Substitutions in a minibinder against a clostridial CarD-like protein

This site asks a binder to complement several kinds of chemistry at once: the backbone hydrogen-bonding groups of a strand edge, a patch of nonpolar side chains, and loops that mix acidic and basic residues. The target is a CarD-like/TRCF RNAP-interacting domain-containing protein from Clostridia, and the sequence may represent one domain of it.

Target sequence: MFEIGEYIVYGNHGVCRVEDIGSLDISGMDKSRKCYTLQPVFSKASTLYTPVDNDKVLMRRVMSNEEALDLMEQIPDIPLLWIENDKQREEVYKEALRSHDYTDWVKMIKTLYARRQERMSQGKKMTYTDEKYLNIAKNCLFGELAIALDMDKDKVEDLINERLEQINLV

Starting binder, 71 residues: ERERERERERERERERVRKAAKAAFDIFYKYLKENKKNPHKEIVIKFDDGVYKFDFTFDEDKFTIEVKKIQ

In silico complex, binder last:
Amino acid sequence: MFEIGEYIVYGNHGVCRVEDIGSLDISGMDKSRKCYTLQPVFSKASTLYTPVDNDKVLMRRVMSNEEALDLMEQIPDIPLLWIENDKQREEVYKEALRSHDYTDWVKMIKTLYARRQERMSQGKKMTYTDEKYLNIAKNCLFGELAIALDMDKDKVEDLINERLEQINLV
Amino acid sequence: ERERERERERERERERVRKAAKAAFDIFYKYLKENKKNPHKEIVIKFDDGVYKFDFTFDEDKFTIEVKKIQ
Repeated sequence: MFEIGEYIVYGNHGVCRVEDIGSLDISGMDKSRKCYTLQPVFSKASTLYTPVDNDKVLMRRVMSNEEALDLMEQIPDIPLLWIENDKQREEVYKEALRSHDYTDWVKMIKTLYARRQERMSQGKKMTYTDEKYLNIAKNCLFGELAIALDMDKDKVEDLINERLEQINLV
Repeated sequence: ERERERERERERERERVRKAAKAAFDIFYKYLKENKKNPHKEIVIKFDDGVYKFDFTFDEDKFTIEVKKIQ
């Protein structure tokens, strides 16, 4: 149960602030059912409403400052996702996005960057699917890290890209 | 005094958004009862203070309502 003022990751919407907890007083709905009111941090024009017990969408606390710093140091050691064949690729990405373990999000980003480089070496562009999932993962994870590290989101992206490039150059 | 006025304005904004969400959900709930095969719906509603886009997603008894002011 999250509290008002807390930052959480809410599915593909990314980092949100819990603005309120209460019933929506909607016709046809149980009046006793509590819902979160969520404000996406990096899309301030949106407001979200969802039941507090919605287990169909990922909901977890934003990592702590210490967890974020530890994650940044672990990036070289985090493995790629295991993808058996192209038919399973999208489902593997979807499962990583549903994970409560934010290292799985890093695995996905590393996998997508590696695939982008491989395809570029063959004169190919990213597939639509890969681009879609990379954009989702970057927006959500870099937004989370920006909040956890109290940094500008663009700076977080630059820092992450430098870490990934240094790994490839060594 | 200014801080109190800003707090009252934020409260009024939240109430307007809640009222908009309620009205849009009642419309979507009616749509859902008429068309049970589409768990996702976008609805655009014009209110006195602007135009709002509502995006509804259902999965069993769980939902996400996204509200965005677009004008």

All structures and binding effects here are computed and would need confirming by experiment. In the starting model, binder strand 3 pairs with the target strand at Thr47 and Tyr49, while binder helix 1 lies against target Tyr49 and the loop from Asp25 to Met29. Substitutions always refer to the binder. Each trial is built on, and compared with, the best design so far, called the incumbent.

Trial 1. After F25L, F63Y, E66D and K69Y, predicted binding is about unchanged. On strand 3, binder Phe63 sits among target Leu24, Met29, Cys35, Thr50 and Pro51. Tyrosine keeps its backbone hydrogen bonds and trades target Leu24 and Met29 for Ile26 and Tyr49, suggesting that either ring fits. Binder Leu25 retains target Ile26 but loses Met29, binder Asp66 still bonds to target Ser46, and binder position 69 stays peripheral. The starting design remains the incumbent.

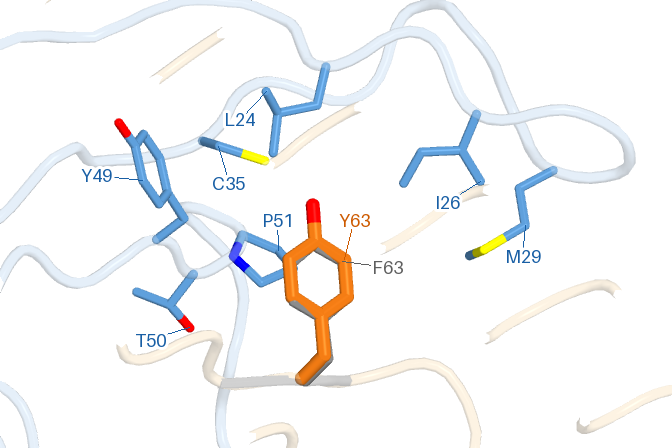
F63Y with target Leu24, Ile26, Met29, Cys35 and Tyr49 to Pro51, showing the old side chain in gray, the new in orange and target residues in blue. Only one of the repeated predictions is pictured each time, with dashes for its possible hydrogen bonds; the text goes by what most predictions agree on, which may be fewer bonds.

Trial 2. If K22S and F25R are applied to helix 1, binding is expected to stay flat. Binder Ser22 scarcely reaches target Asp25, where the lysine rested. Binder Arg25 loses target Met29 but keeps Ile26 and hydrogen-bonds to Ser27, perhaps offsetting the bond that binder Asp26 loses there. Neither substitution is kept.

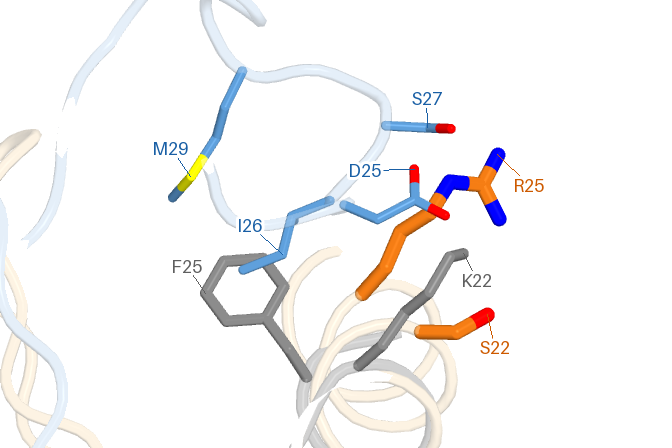
F25R and K22S beside target Asp25, Ile26, Ser27 and Met29.

Trial 3. The binder is altered by V17M, K22N, K62T and F63I, and its predicted grip is greatly loosened. No reliable complex emerges, so the new contacts are unknown. The substitutions remove both the binder's Phe63 ring and the Lys62 charge that paired with target Asp53 and Asp55. Either loss could matter, as could the helix changes. The incumbent stands.

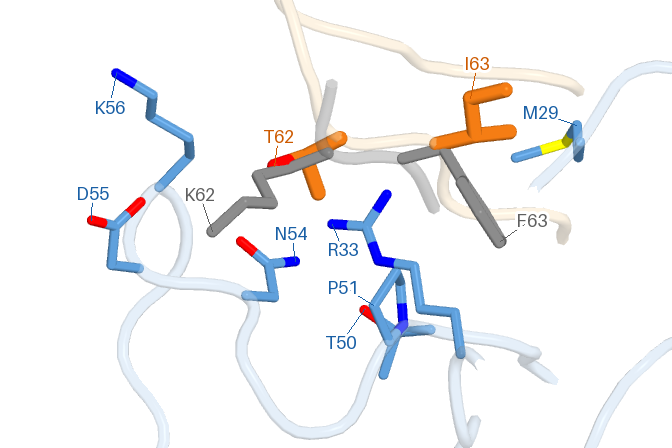
F63I and K62T with target Met29, Arg33, Thr50, Pro51 and Asn54 to Lys56.

Trial 4. The combination Y29W, D61F, I65L and K68T is predicted to hurt binding. In the binder loop, Phe61 keeps the backbone bond to target Arg33 but cannot form the aspartate's salt bridge. Binder Trp29 only grazes target Gly28, on which the tyrosine lay. Binder Leu65 preserves strand pairing, and Thr68 exchanges contact with target Ala45 for a bond to Ser46. No single cause is isolated, and the set is discarded.

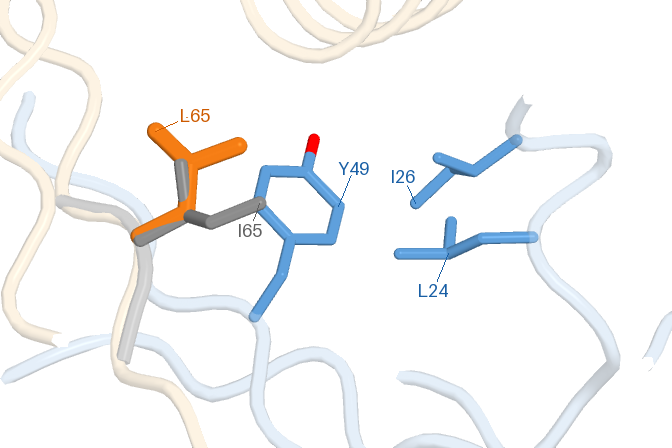
I65L with target Leu24, Ile26 and Tyr49.

Trial 5. R18L with K68I is computed to be a probable wash. On helix 1, binder Leu18 engages target Tyr49, which the arginine hardly reached, and binder Ile68 adds target Ser46 to its Ala45 contact. The extra packing brings no evident benefit, and the incumbent is retained.

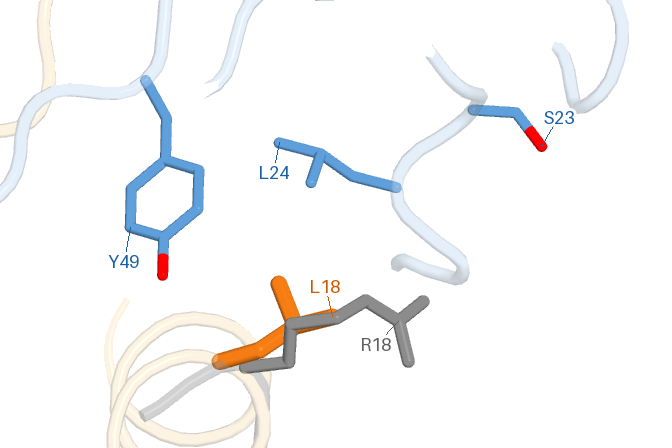
R18L with target Ser23, Leu24 and Tyr49.

Trial 6. After F63I and E66Y, predicted binding is sharply reduced. The binder cannot be placed with confidence. Binder Glu66 previously bonded to target Ser46, and its replacement may contribute. However, F63I is shared with trial 3, suggesting that a smaller, branched side chain cannot fill the ring's nonpolar site. Both substitutions are dropped.

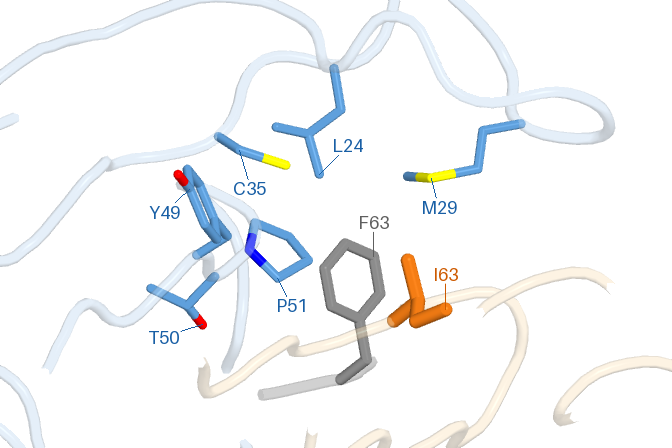
F63I with target Leu24, Met29, Cys35 and Tyr49 to Pro51.

Trial 7. With D59Y, E60G, K62N and I65L applied, binding is expected to stay level. Salt bridges from binder positions 60, 61 and 62 disappear. In exchange, binder Asn62 hydrogen-bonds to target Arg33 and Asp55 without placing a positive charge beside the arginine, and binder Tyr59 covers target Lys56 and Val57. Binder Leu65 again preserves pairing. These salt bridges appear replaceable, but the incumbent is unchanged.

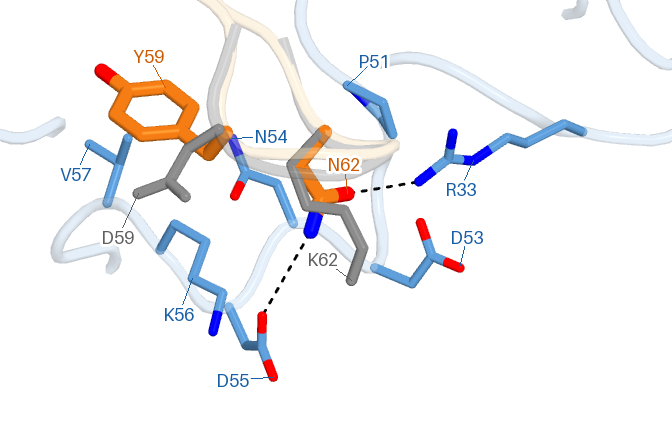
K62N and D59Y with target Arg33, Pro51 and Asp53 to Val57.

Trial 8. The binder receives K22V, D59T, F63L and T64I, and its modelled hold is much weakened. No dependable pose results. Leucine keeps binder position 63 nonpolar but lacks the flat ring, while binder Ile64 lacks the hydroxyl of the threonine that bonded to target Tyr10. These effects cannot be separated from those of the other two substitutions, and none is retained.

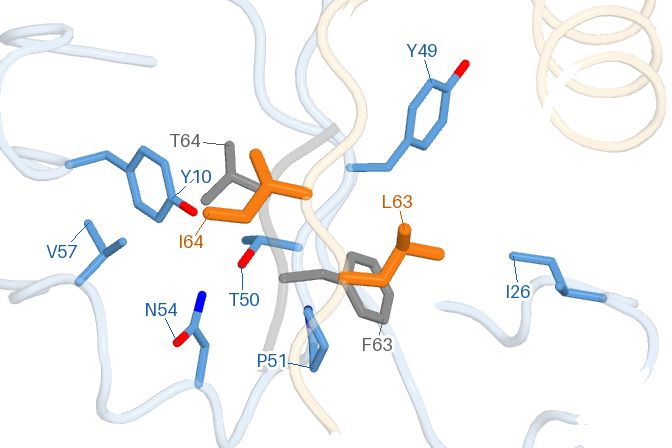
F63L and T64I with target residues including Tyr10, Ile26, Tyr49 and Pro51.

Trial 9. The set V17E, R18M, K62P and F63V is predicted to hurt binding severely. The complex is too uncertain for contacts to be read. Besides removing the ring, the set puts a charge where binder Val17 met target Thr47 and Tyr49, and introduces a proline that may distort the start of strand 3. The incumbent stays.

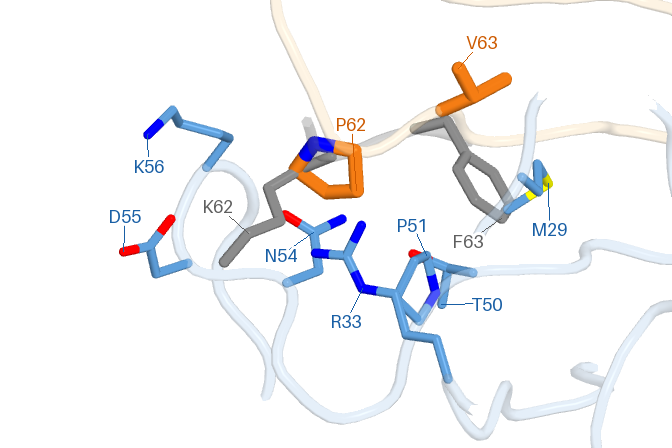
F63V and K62P with target Met29, Arg33, Thr50, Pro51 and Asn54 to Lys56.

Trial 10. F25R, K62H, I65Y and V67T give a large computed impairment. No trustworthy pose is found, although binder Phe63 is intact. F25R was tolerated in trial 2, so suspicion falls on strand 3. Binder Ile65 and Val67 both lay against target Tyr49, where a bulky tyrosine or polar threonine may fit poorly, though K62H cannot be excluded. The set is rejected.

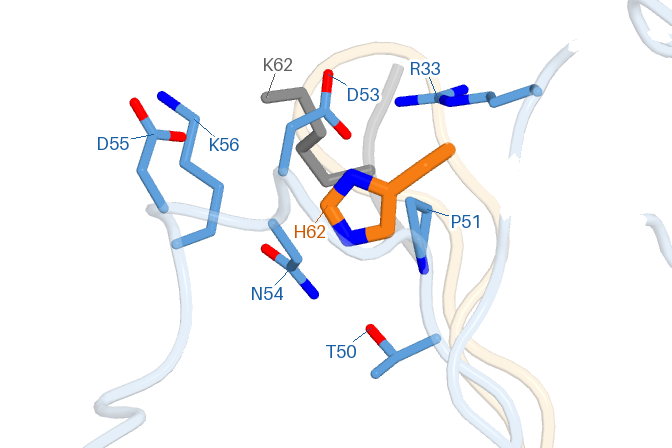
K62H, overlaid on the earlier design's pose, with target Arg33, Thr50, Pro51 and Asp53 to Lys56.

Trial 11. After V17I, Y29R, K62E and V67Y, modelled binding is essentially unchanged. Binder Glu62 forms a salt bridge with target Arg33 but approaches the acidic Asp53 and Asp55, so charge reversal seems to exchange one repulsion for another. Binder Tyr67 keeps its backbone bond to target Thr47, while binder Ile17 and Arg29 make less contact than their predecessors. Binder Arg14 gains a salt bridge with target Asp20. Nothing is carried forward.

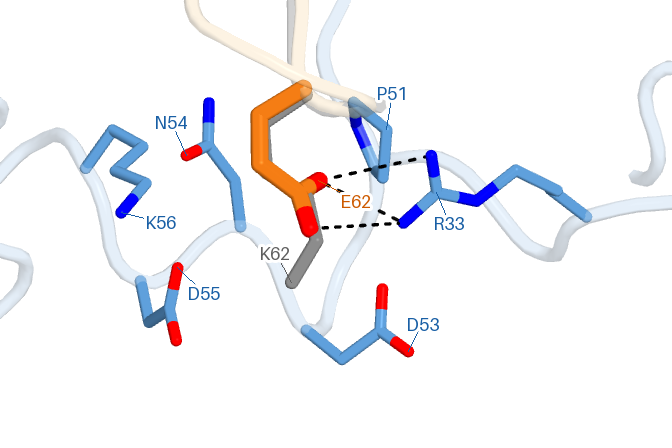
K62E with target Arg33, Pro51 and Asp53 to Lys56.

Trial 12. If R18G and E66A are introduced, binding is expected to remain flat. Binder Arg18 had little contact to lose, whereas binder Ala66 gives up the bond to target Ser46 and most packing against Leu48. Several helix contacts also lapse. The glutamate's hydrogen bond appears dispensable, and the incumbent holds.

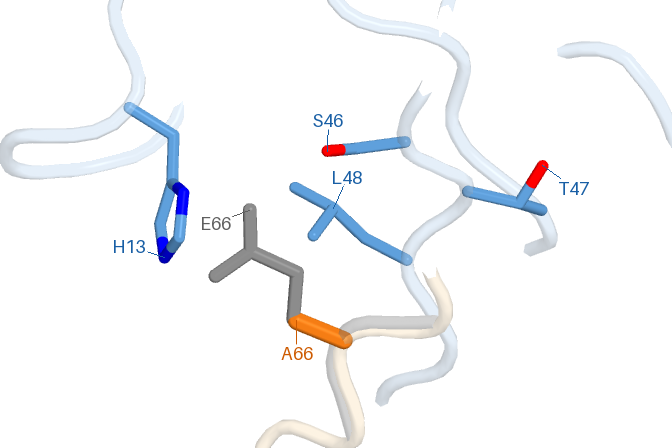
E66A with target His13, Ser46, Thr47 and Leu48.

Trial 13. The binder is altered by A21L and Y29Q in helix 1, and its predicted grip is tightened. Binder Ala21 reached only target Tyr49, whereas leucine spans Tyr49 and Ile26. Binder Gln29 merely brushes the target loop where the tyrosine rested. Binder Phe25, Phe63 and Val67 gain packing, although a few other contacts are lost. A nonpolar bridge between the target's strand and loop is the likelier explanation, but neither substitution is tested alone. Both enter the new incumbent.

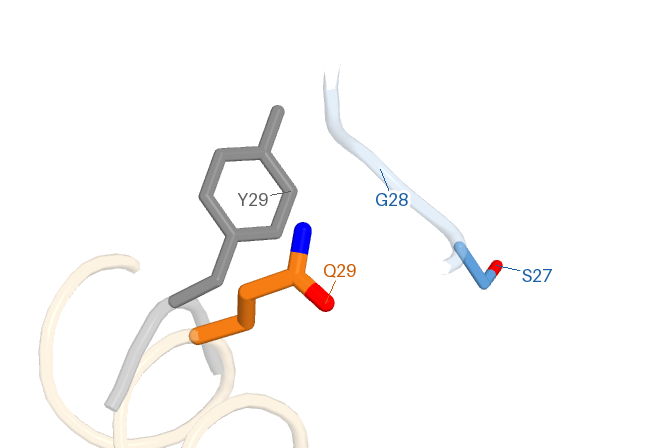
Y29Q beside target Ser27 and Gly28.

Trial 14. The pair F58L and F63H is predicted to hurt binding. Binder His63 touches only target Pro51 and Lys56, losing most of the phenylalanine's packing and both backbone bonds. The pose shifts, and binder Leu21 and Phe25 leave target Ile26. Because binder position 58 makes little contact either way, the smaller, more polar histidine ring is the probable cause. The trial 13 design remains the incumbent.

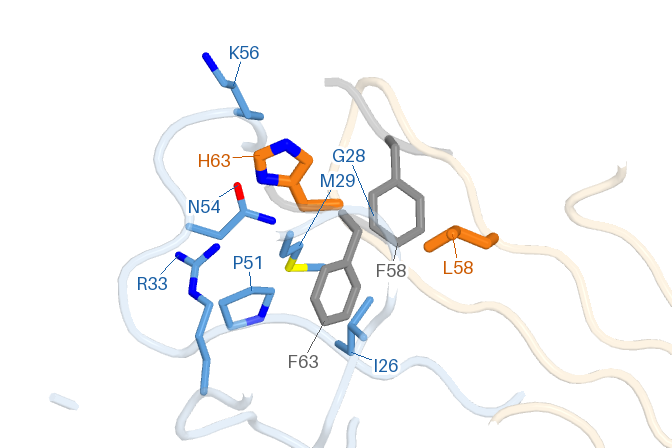
F63H and F58L with target residues including Ile26, Met29, Pro51 and Lys56.

Trial 15. V17T, F25Y, E60G and K62D amount to a probable wash in the prediction. Binder Thr17 rests on target Tyr49, and binder Tyr25 keeps target Ile26 and Met29. Binder Asp62 pairs with target Arg33 and Lys56, but lies near Asp53 and Asp55, and binder positions 60 and 61 lose their salt bridges. Charge pairing seems merely redistributed, and the set is not adopted.

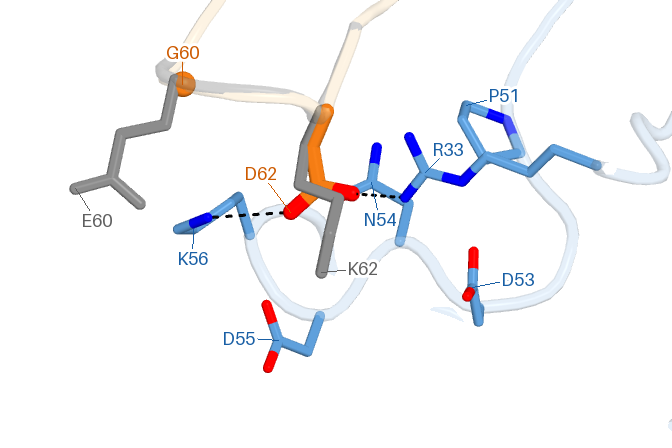
K62D and E60G with target Arg33, Pro51 and Asp53 to Lys56.

Trial 16. After K22N and K62R, computed binding is much the same. Binder Asn22 keeps target Ile26 and adds a hydrogen bond to the Ser27 backbone. Binder Arg62 retains both the attraction to target Asp55 and the like-charge neighbor Arg33, while binder Glu60 loses its salt bridge. These small changes may cancel, and the incumbent stands.

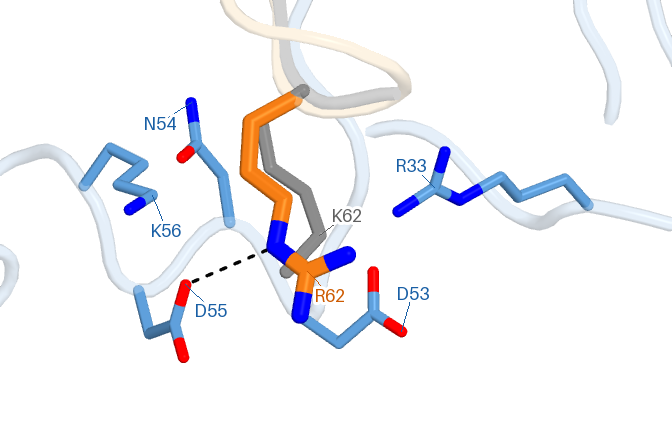
K62R with target Arg33 and Asp53 to Lys56.

Trial 17. If K22E, F58L, D59E and E66L are applied, binding is predicted to go up. Binder Glu22 adds packing on target Ser27 and a bond to its backbone. Binder Leu66 loses the bond to target Ser46 but offers Leu48 a nonpolar partner. On binder strand 2, Leu58 has no lasting contact, and Glu59 touches target Lys56 without the former salt bridge. Binder Arg18 now bonds to the target Asp25 backbone, and binder Lys69 extends strand pairing to target Ala45. A similar Ser27 bond brought no net gain in trial 16, so that bond alone may not explain the result. All four substitutions are carried forward.

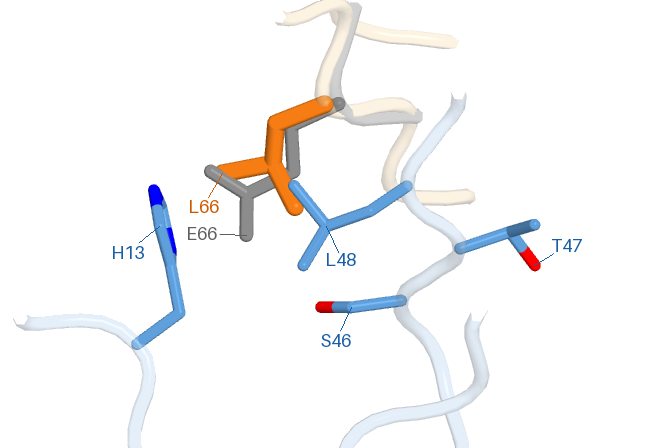
E66L with target His13, Ser46, Thr47 and Leu48.

Trial 18. The binder is altered by K62D and L66E, and its predicted grip stays about as it was. Binder Asp62 again pairs with target Arg33 and Lys56 while facing two aspartates, and binder Asp61 loses its salt bridge. Binder Glu66 recovers the bond to target Ser46. Unless the two effects cancel, this reversion suggests that binder Leu66 did not drive the previous gain. The incumbent is retained.

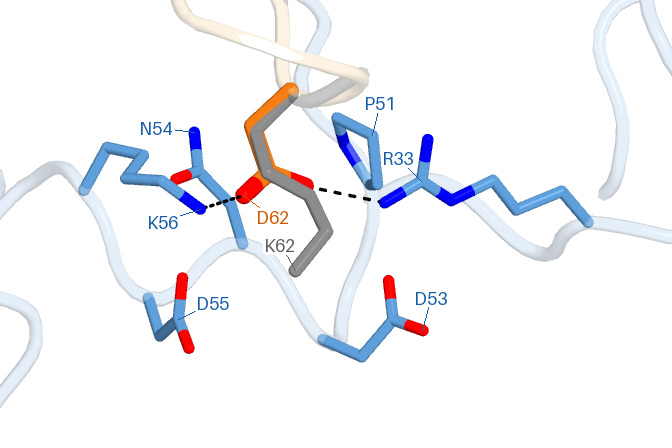
K62D with target Arg33, Pro51 and Asp53 to Lys56.

The best design overall is that of trial 17, carrying A21L, K22E, Y29Q, F58L, D59E and E66L. Its interface is confidently modelled, and its predicted binding is far better than that of the starting design.

Final sequence: ERERERERERERERERVRKALEAAFDIFQKYLKENKKNPHKEIVIKFDDGVYKFDFTLEEDKFTILVKKIQ

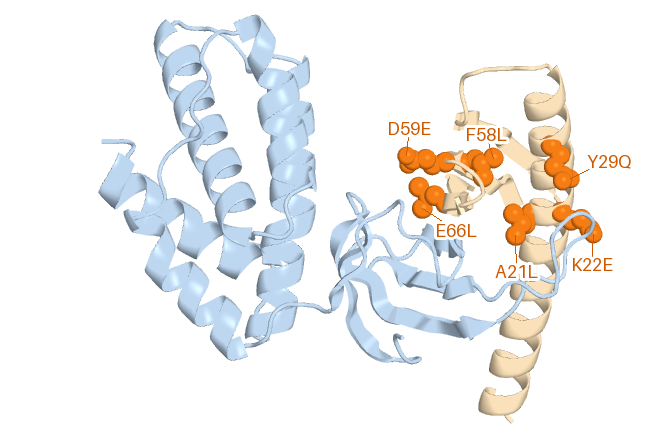
The final complex, with the target in pale blue, the binder in pale orange and side chains that differ from the start as orange spheres.

The predictions favor a binder strand paired with target Ala45, Thr47 and Tyr49 and anchored by phenylalanine, or comparably tyrosine, at binder position 63. The favored strand keeps Thr64 against target Tyr10 and an aliphatic residue at position 65 against target Tyr49. On the helix, they favor binder Leu21 bridging target Ile26 and Tyr49, with binder Glu22 and Phe25 engaging the adjacent loop, although the gains arise only in combinations. Binder positions 25, 62 and 66 accept varied side chains, and position 62 takes either charge, probably because its target neighbors carry both. The clearest thing to avoid is an aliphatic residue or histidine at binder position 63. More tentatively, the predictions disfavor tyrosine at position 65 together with threonine at 67.